# A nanobody against a type II secretion system protein E domain-containing protein

The target is a bacterial type II secretion system protein E domain-containing protein from Bacillaceae, possibly just one domain of it.

Target sequence: MDCYSCIYITSPTGSGKTTTLYTLLQSILEENSFQTITLEDPVEKDIDDILQVQVNEKAGITYQTGLKAALRHDPDIIMIGEIRDRFTAQFAFDASLTGHLVLSTLHAGNAQGTIQRLLEMGITNTDMKQSLIAVAAQQLIPVSTNHQTTRRAAILEMLDGTTLENVLDSGGLQSTDHFHTFDHLRKKAFAHGFISDKTFWAFGSQT

Starting nanobody, numbered sequentially like the target: DVQLQASGGGSVQAGGSLRLSCVASQNISSFIKMGWYRQVPGSQRERVALITRVSTSYAGSVEGRFTISRDNAKNSIYLQMNNLKPEDSAVYYCRAMSFGIYWGQGTQVTVSS

In silico complex, binder last:
């Protein structure tokens, strides 16, 4: 049974967490006139020509009520600012099956951890195989210069295509997968002199 | 690179029926949704019917008279239009959506009273 539904989940680290999601959404909107509704807490950046809905619990606008209202507009794209609970996770996957491209975030340590979080929220592997297109997990690392550490850079784990399908089928990465883990990316950055010994070992102990 | 070919339009008297077909150049199960839209000269395209893997929906003006369906083996969707009215006269377009939006060429439906 072939089914195509789309959901893209990122795992940003820290505050400012919606920047990657906004960048992705704006890139998609540049190519096509998608009818788009977002639900955010709060709205951090205005985007022209879409409906951005801010959570306001005093006014009765929650993720639950706002997302249900969004479906009545039959949008092409729904952006959910963050998946925090079982209702929102299930809504995202149900919406993807009913003709919506869903973009969202949740907090997880890496791309495989995102899959585990979704399972814990009651999303089955079957649901994910039917709807999930890509998972991007993000970490920010300090970049060293000759003079001082002055910047942070993003490194990304991407699960998509056959790699994602294999992870969902087998429960883990295969040795033949072409997948760049955070460990691999940190090793590459260290080898090229972009991060310090201290940073390299600190990130390794966390994962 | 996605091609959609719409056909089946024509002229019919009020109360008649027509069946529109839309054939895709690729497996239609790869689309998030497909549907039919219609347009009269000087107006915007209006949604007529939508179909996904699990659901259908219709504009209120056609509900109960039109039926959308899909056949994955033929890479096609259909619009069965019954009890046609003069206000149903329009150019009908099929649309498919994934990460992009794709439109077929229109097919003219003319309903005479």

All structures and binding outcomes here are computed, and none is measured.

## Contacts from CDR3 and CDR2

Is the I101→L mutant predicted to be an improvement or a regression in binding over the starting design? A large regression. In the binder's CDR3, I101 lies against target N32 and F34, and its backbone hydrogen-bonds to N32. Leucine is similarly sized and hydrophobic but branches farther out. The mutant has no reliable pose, so contacts cannot explain the loss. The starting design remains the parent sequence, on which the next mutant is built.

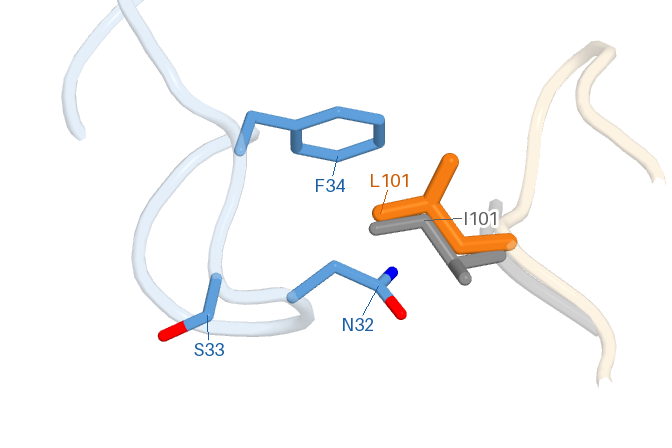
I101→L is overlaid on the earlier pose near target N32, S33 and F34, with the old side chain gray, the new one orange and target residues blue. Throughout, dashed lines are the polar contacts of just the one model drawn; the text goes by what most predictions agree on, which may be fewer bonds.

In which direction does T52→F move predicted binding? Downward. The binder's T52, in CDR2, rests against T98 in a target helix. No dependable pose emerges with phenylalanine, whose ring may be too bulky here. Threonine stays.

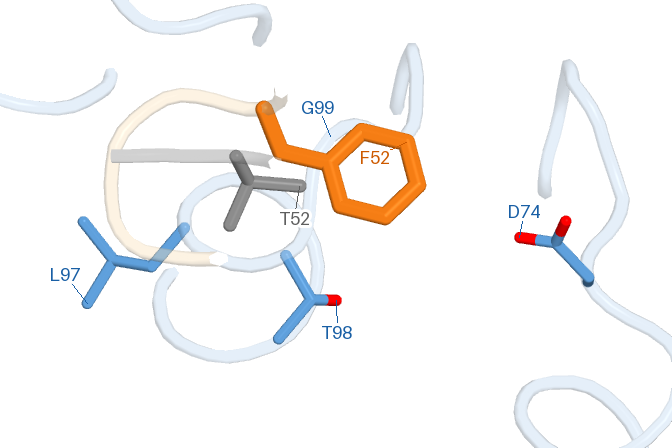
T52→F is shown with target D74, L97, T98 and G99.

Should a mutant combining S57→R, F99→L and I101→L bind less or more avidly than the parent sequence? More avidly, the prediction says. In CDR2, binder S57 has no consistent contact, while arginine grazes target L71 and D74, bringing positive charge near an acid. In CDR3, L99 preserves the phenylalanine's contact with target L101, and binder L101 preserves the isoleucine's contacts with target N32 and F34.

No single mutation can take the credit, and these contacts do not explain why I101→L fares so differently in company. All three enter the parent sequence.

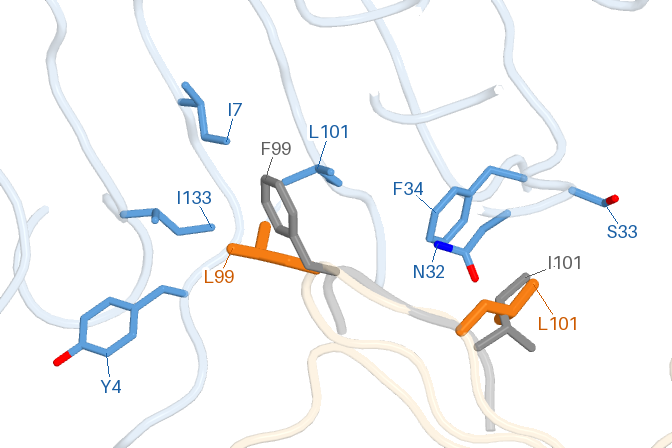
F99→L and I101→L are shown with target residues including I7, N32, F34 and L101.

Would you expect M97→K to destabilise the complex? Yes, the predicted loss is large. The binder's M97, in CDR3, lies against target F34 and D76. Lysine might seem a partner for the aspartate, but the mutant finds no convincing pose. Possibly a charge is poorly tolerated beside the F34 ring, where flexible, neutral methionine fits. M97 stays.

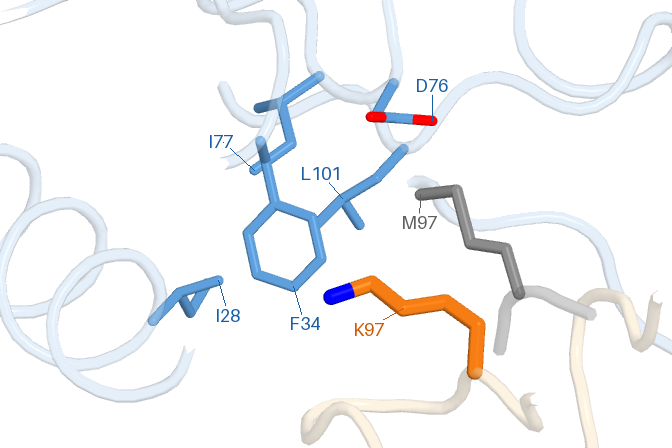
M97→K is shown with target I28, F34, D76, I77 and L101.

Does L99→Y improve on the parent sequence in modelled binding, or regress? It regresses. Binder L99 contacts L101 on a target strand. Tyrosine meets target I133 instead, and binder R53 gains contact with target Y4. Both leucine and phenylalanine reach target L101, so the hydroxyl may suit that nonpolar spot less than a plain hydrocarbon does. Leucine is kept.

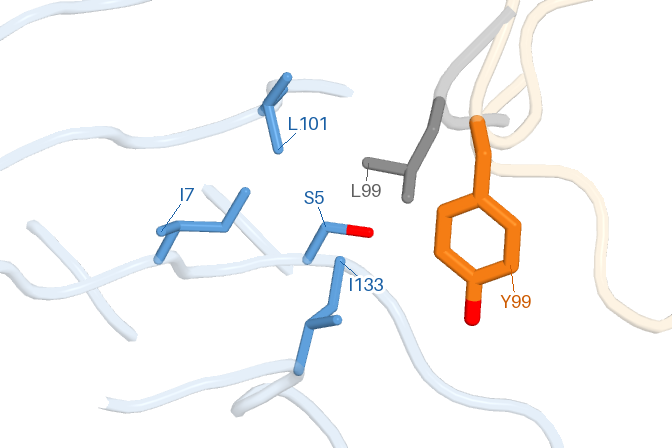
L99→Y is shown with target S5, I7, L101 and I133.

## Across the three binding loops

Which way does computed binding shift with S29→N, K33→V and V54→E together? Sharply downward, with no trustworthy pose. In the parent sequence's CDR1, S29 brushes target D2 and C3, while K33 forms a salt bridge with target D76 and hydrogen-bonds to the backbone of P75 and G99. Binder V54, in CDR2, lightly touches target L97 and T98.

Valine's side chain cannot donate hydrogen bonds, and glutamate puts charge beside a leucine. Either could matter, but the mutations are not separated, and none is kept.

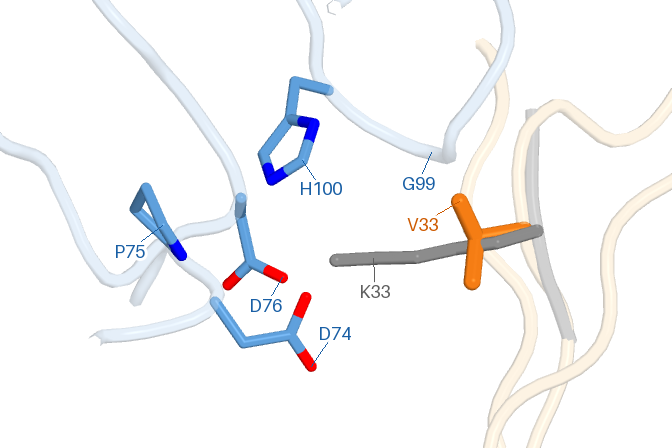
K33→V is overlaid on the earlier pose near target D74, P75, D76, G99 and H100.

Is the G100→R mutant predicted to bind less or more avidly than the parent sequence? More avidly. Binder G100, in CDR3, only skims target N32 and F34. Arginine supplies a long, positive side chain that forms a salt bridge with E31 on a target helix, the likely source of the gain. R100 joins the parent sequence.

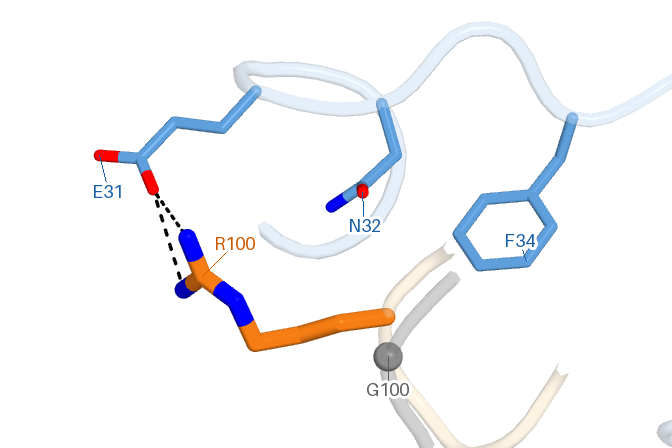
G100→R is shown with target E31, N32 and F34.

Would you expect I32→W, M97→F and L99→M together to destabilise the complex? Yes, severely, according to the prediction. Binder I32, in CDR1, sits against target S5 and G99, while M97 meets target F34 and D76, and L99 meets target L101. The replacements remain hydrophobic, yet no reliable pose results. Two new aromatic side chains may crowd the interface, although no one mutation can be blamed. All are discarded.

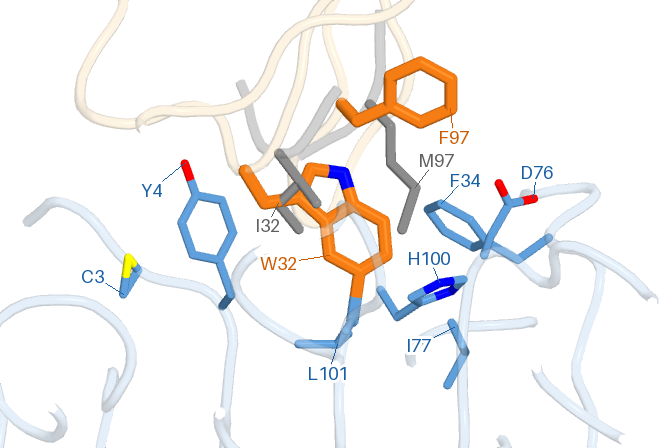
I32→W and M97→F are shown with target residues including Y4, F34, D76 and L101.

On the current parent sequence, is T52→F a predicted improvement or a regression in binding? A large regression. The ring retains threonine's contact with target T98 and adds G99. However, binder R57 loses a hydrogen bond to the T98 backbone, and binder R100 loses its salt bridge to E31. The added bulk seems to shift the binder at the expense of other contacts, and T52 remains.

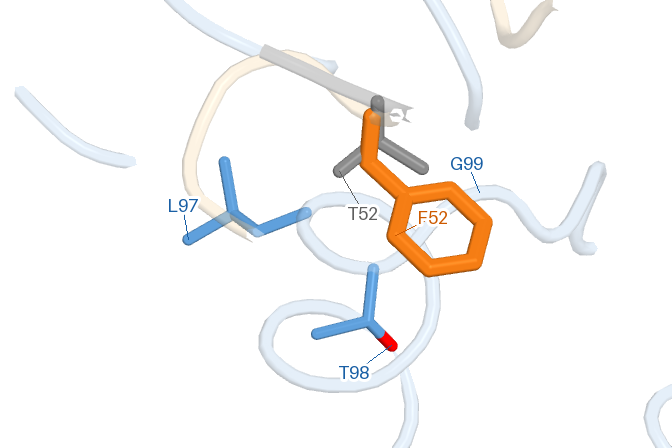
T52→F is shown with target L97, T98 and G99.

## Around CDR1 and the neighbouring loops

What is the direction of any predicted change in binding with S29→L? There is essentially none. Serine and leucine at this CDR1 position both just graze target M1, D2 and C3, so the larger side chain apparently finds little to bury. Binder R53 gains a salt bridge with target D2, without a net benefit. The parent sequence keeps serine.

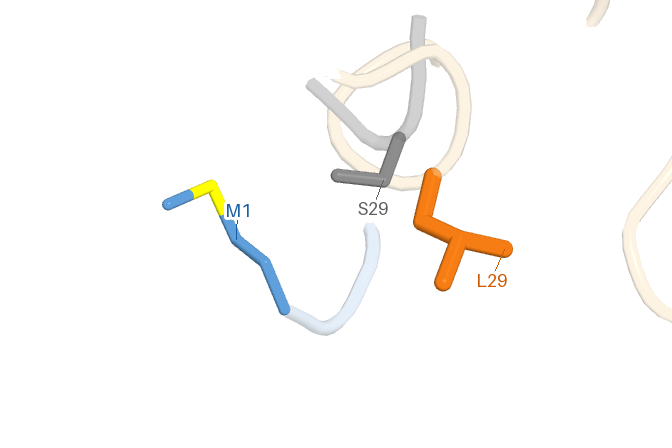
S29→L is shown with target M1.

Should the S30→P mutant bind less or more avidly than the parent sequence? About equally, as modelled. Binder S30, in CDR1, makes no lasting contact, whereas proline rests against target Y4. Proline often pairs well with aromatic rings, but this contact seems to add little, and the mutation is not kept.

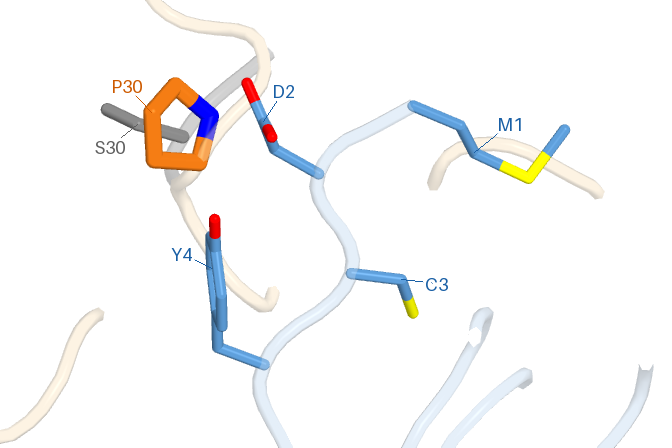
S30→P is shown with target M1, D2, C3 and Y4.

Would you expect K33→N to destabilise the complex? No, it is predicted to stabilise it. Asparagine gives up the binder lysine's salt bridge to target D76 and hydrogen bond to the P75 backbone, but retains the bond to the G99 backbone. Binder framework residue R47 now pairs with D76, and binder V54 settles against target L97, although R57 loses its packing against D74.

A shorter, neutral side chain may let the surfaces fit better while arginine takes over the charge pairing. Unlike the valine tried earlier, asparagine can still donate a hydrogen bond. N33 enters the parent sequence.

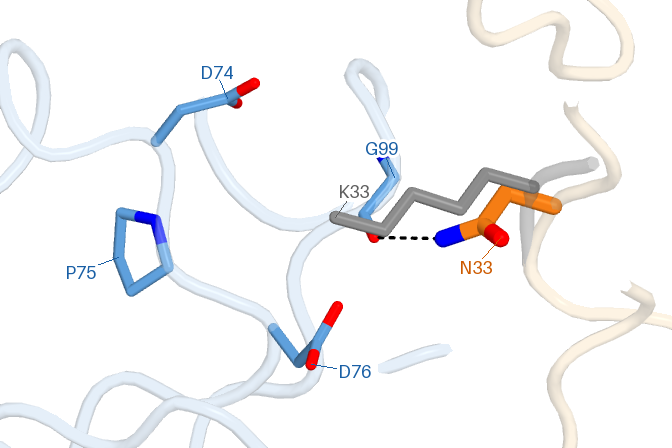
K33→N is shown with target D74, P75, D76 and G99.

With N33 in place, does T52→F bring an improvement or a regression in computed binding? A regression. Binder T52 now hydrogen-bonds to the backbone of target L97 as well as touching T98. Phenylalanine contacts T98 and G99 but loses that bond, and binder V54 comes away from L97. Excess bulk would fit all three results with this mutation. Threonine is retained.

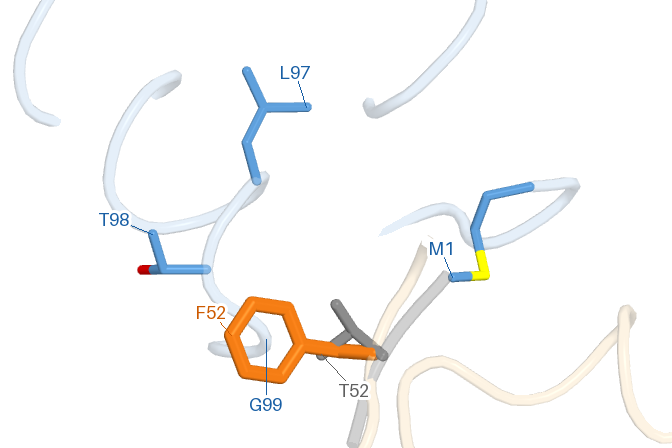
T52→F is shown with target M1, L97, T98 and G99.

Where do F31→I, S55→H and M97→E together take predicted binding? Far downward, leaving no dependable pose. Binder F31, in CDR1, only brushes target C3, and S55, in CDR2, only brushes L97 and T98. M97 has firmer contacts, with target F34 and D76, and glutamate would put a negative charge beside that aspartate. Repulsion is plausible, but the other mutations may contribute. None is carried forward.

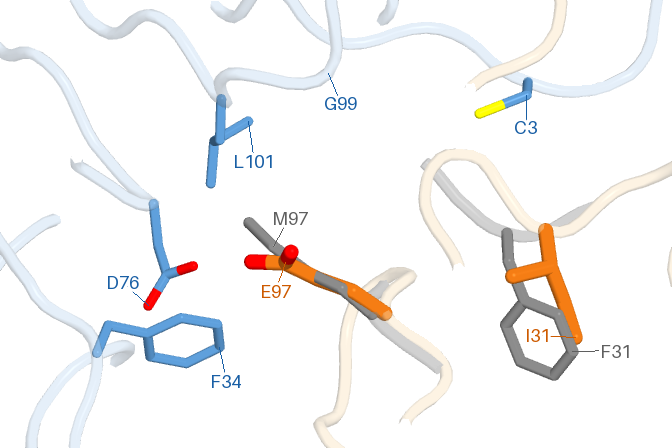
M97→E and F31→I are overlaid on the earlier pose near target C3, F34, D76, G99 and L101.

Is the S30→T mutant expected to bind less or more avidly than the parent sequence? About equally. Binder S30 now lightly touches target D2 and C3, and with threonine a backbone-to-backbone hydrogen bond forms to D2. As with proline, an extra contact near the target's N-terminus seems to count for little. Serine stays.

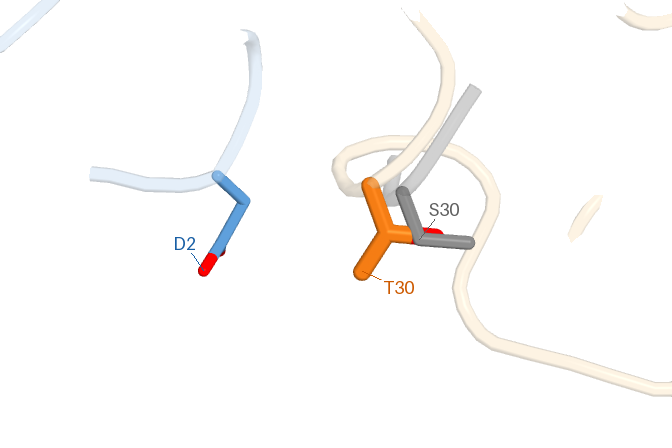
S30→T is shown with target D2.

## What the target wants from a binder

The best design carries K33→N, S57→R, F99→L, G100→R and I101→L. It is predicted to bind far better than the starting design, with moderate confidence in the modelled interface.

Final sequence: DVQLQASGGGSVQAGGSLRLSCVASQNISSFINMGWYRQVPGSQRERVALITRVSTRYAGSVEGRFTISRDNAKNSIYLQMNNLKPEDSAVYYCRAMSLRLYWGQGTQVTVSS

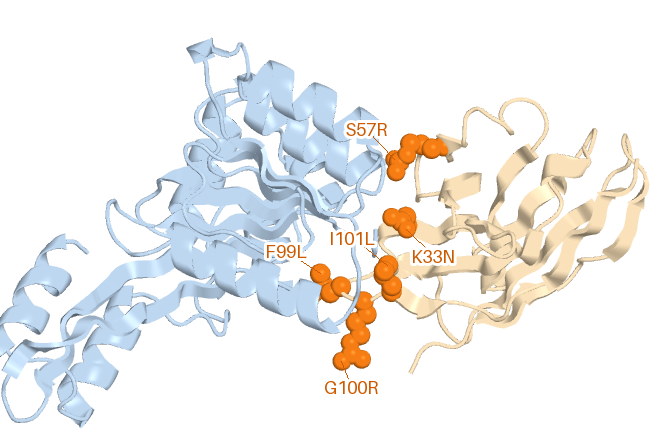
The final complex shows the target in pale blue, the binder in pale orange and the side chains that differ from the start as orange spheres.

The predictions favor arginines facing the target's acids: binder R47 with D74 and D76, R57 with D74, R95 with D76, and R100 with E31. Of these, only R100 is tested alone. Positive charge is not favored everywhere, since at binder position 33 neutral asparagine, bonded to the target's G99 backbone, outperforms lysine.

They also favor moderately sized hydrophobic side chains. Binder M97 and L101 cover target F34, binder L99 meets target I7 and L101, and binder I32 meets target S5, G99 and L101. Against the helix bearing target L97 and T98, the compact T52 and V54 of the binder fit well.

The changes to avoid, by these predictions, are phenylalanine at binder position 52, tyrosine at 99 and lysine at 97. Other replacements of M97 fare badly too, though only in combinations. Leucine at binder position 101 is supported only alongside R57 and L99, and the single mutations tried at 29 and 30 offer no predicted gain.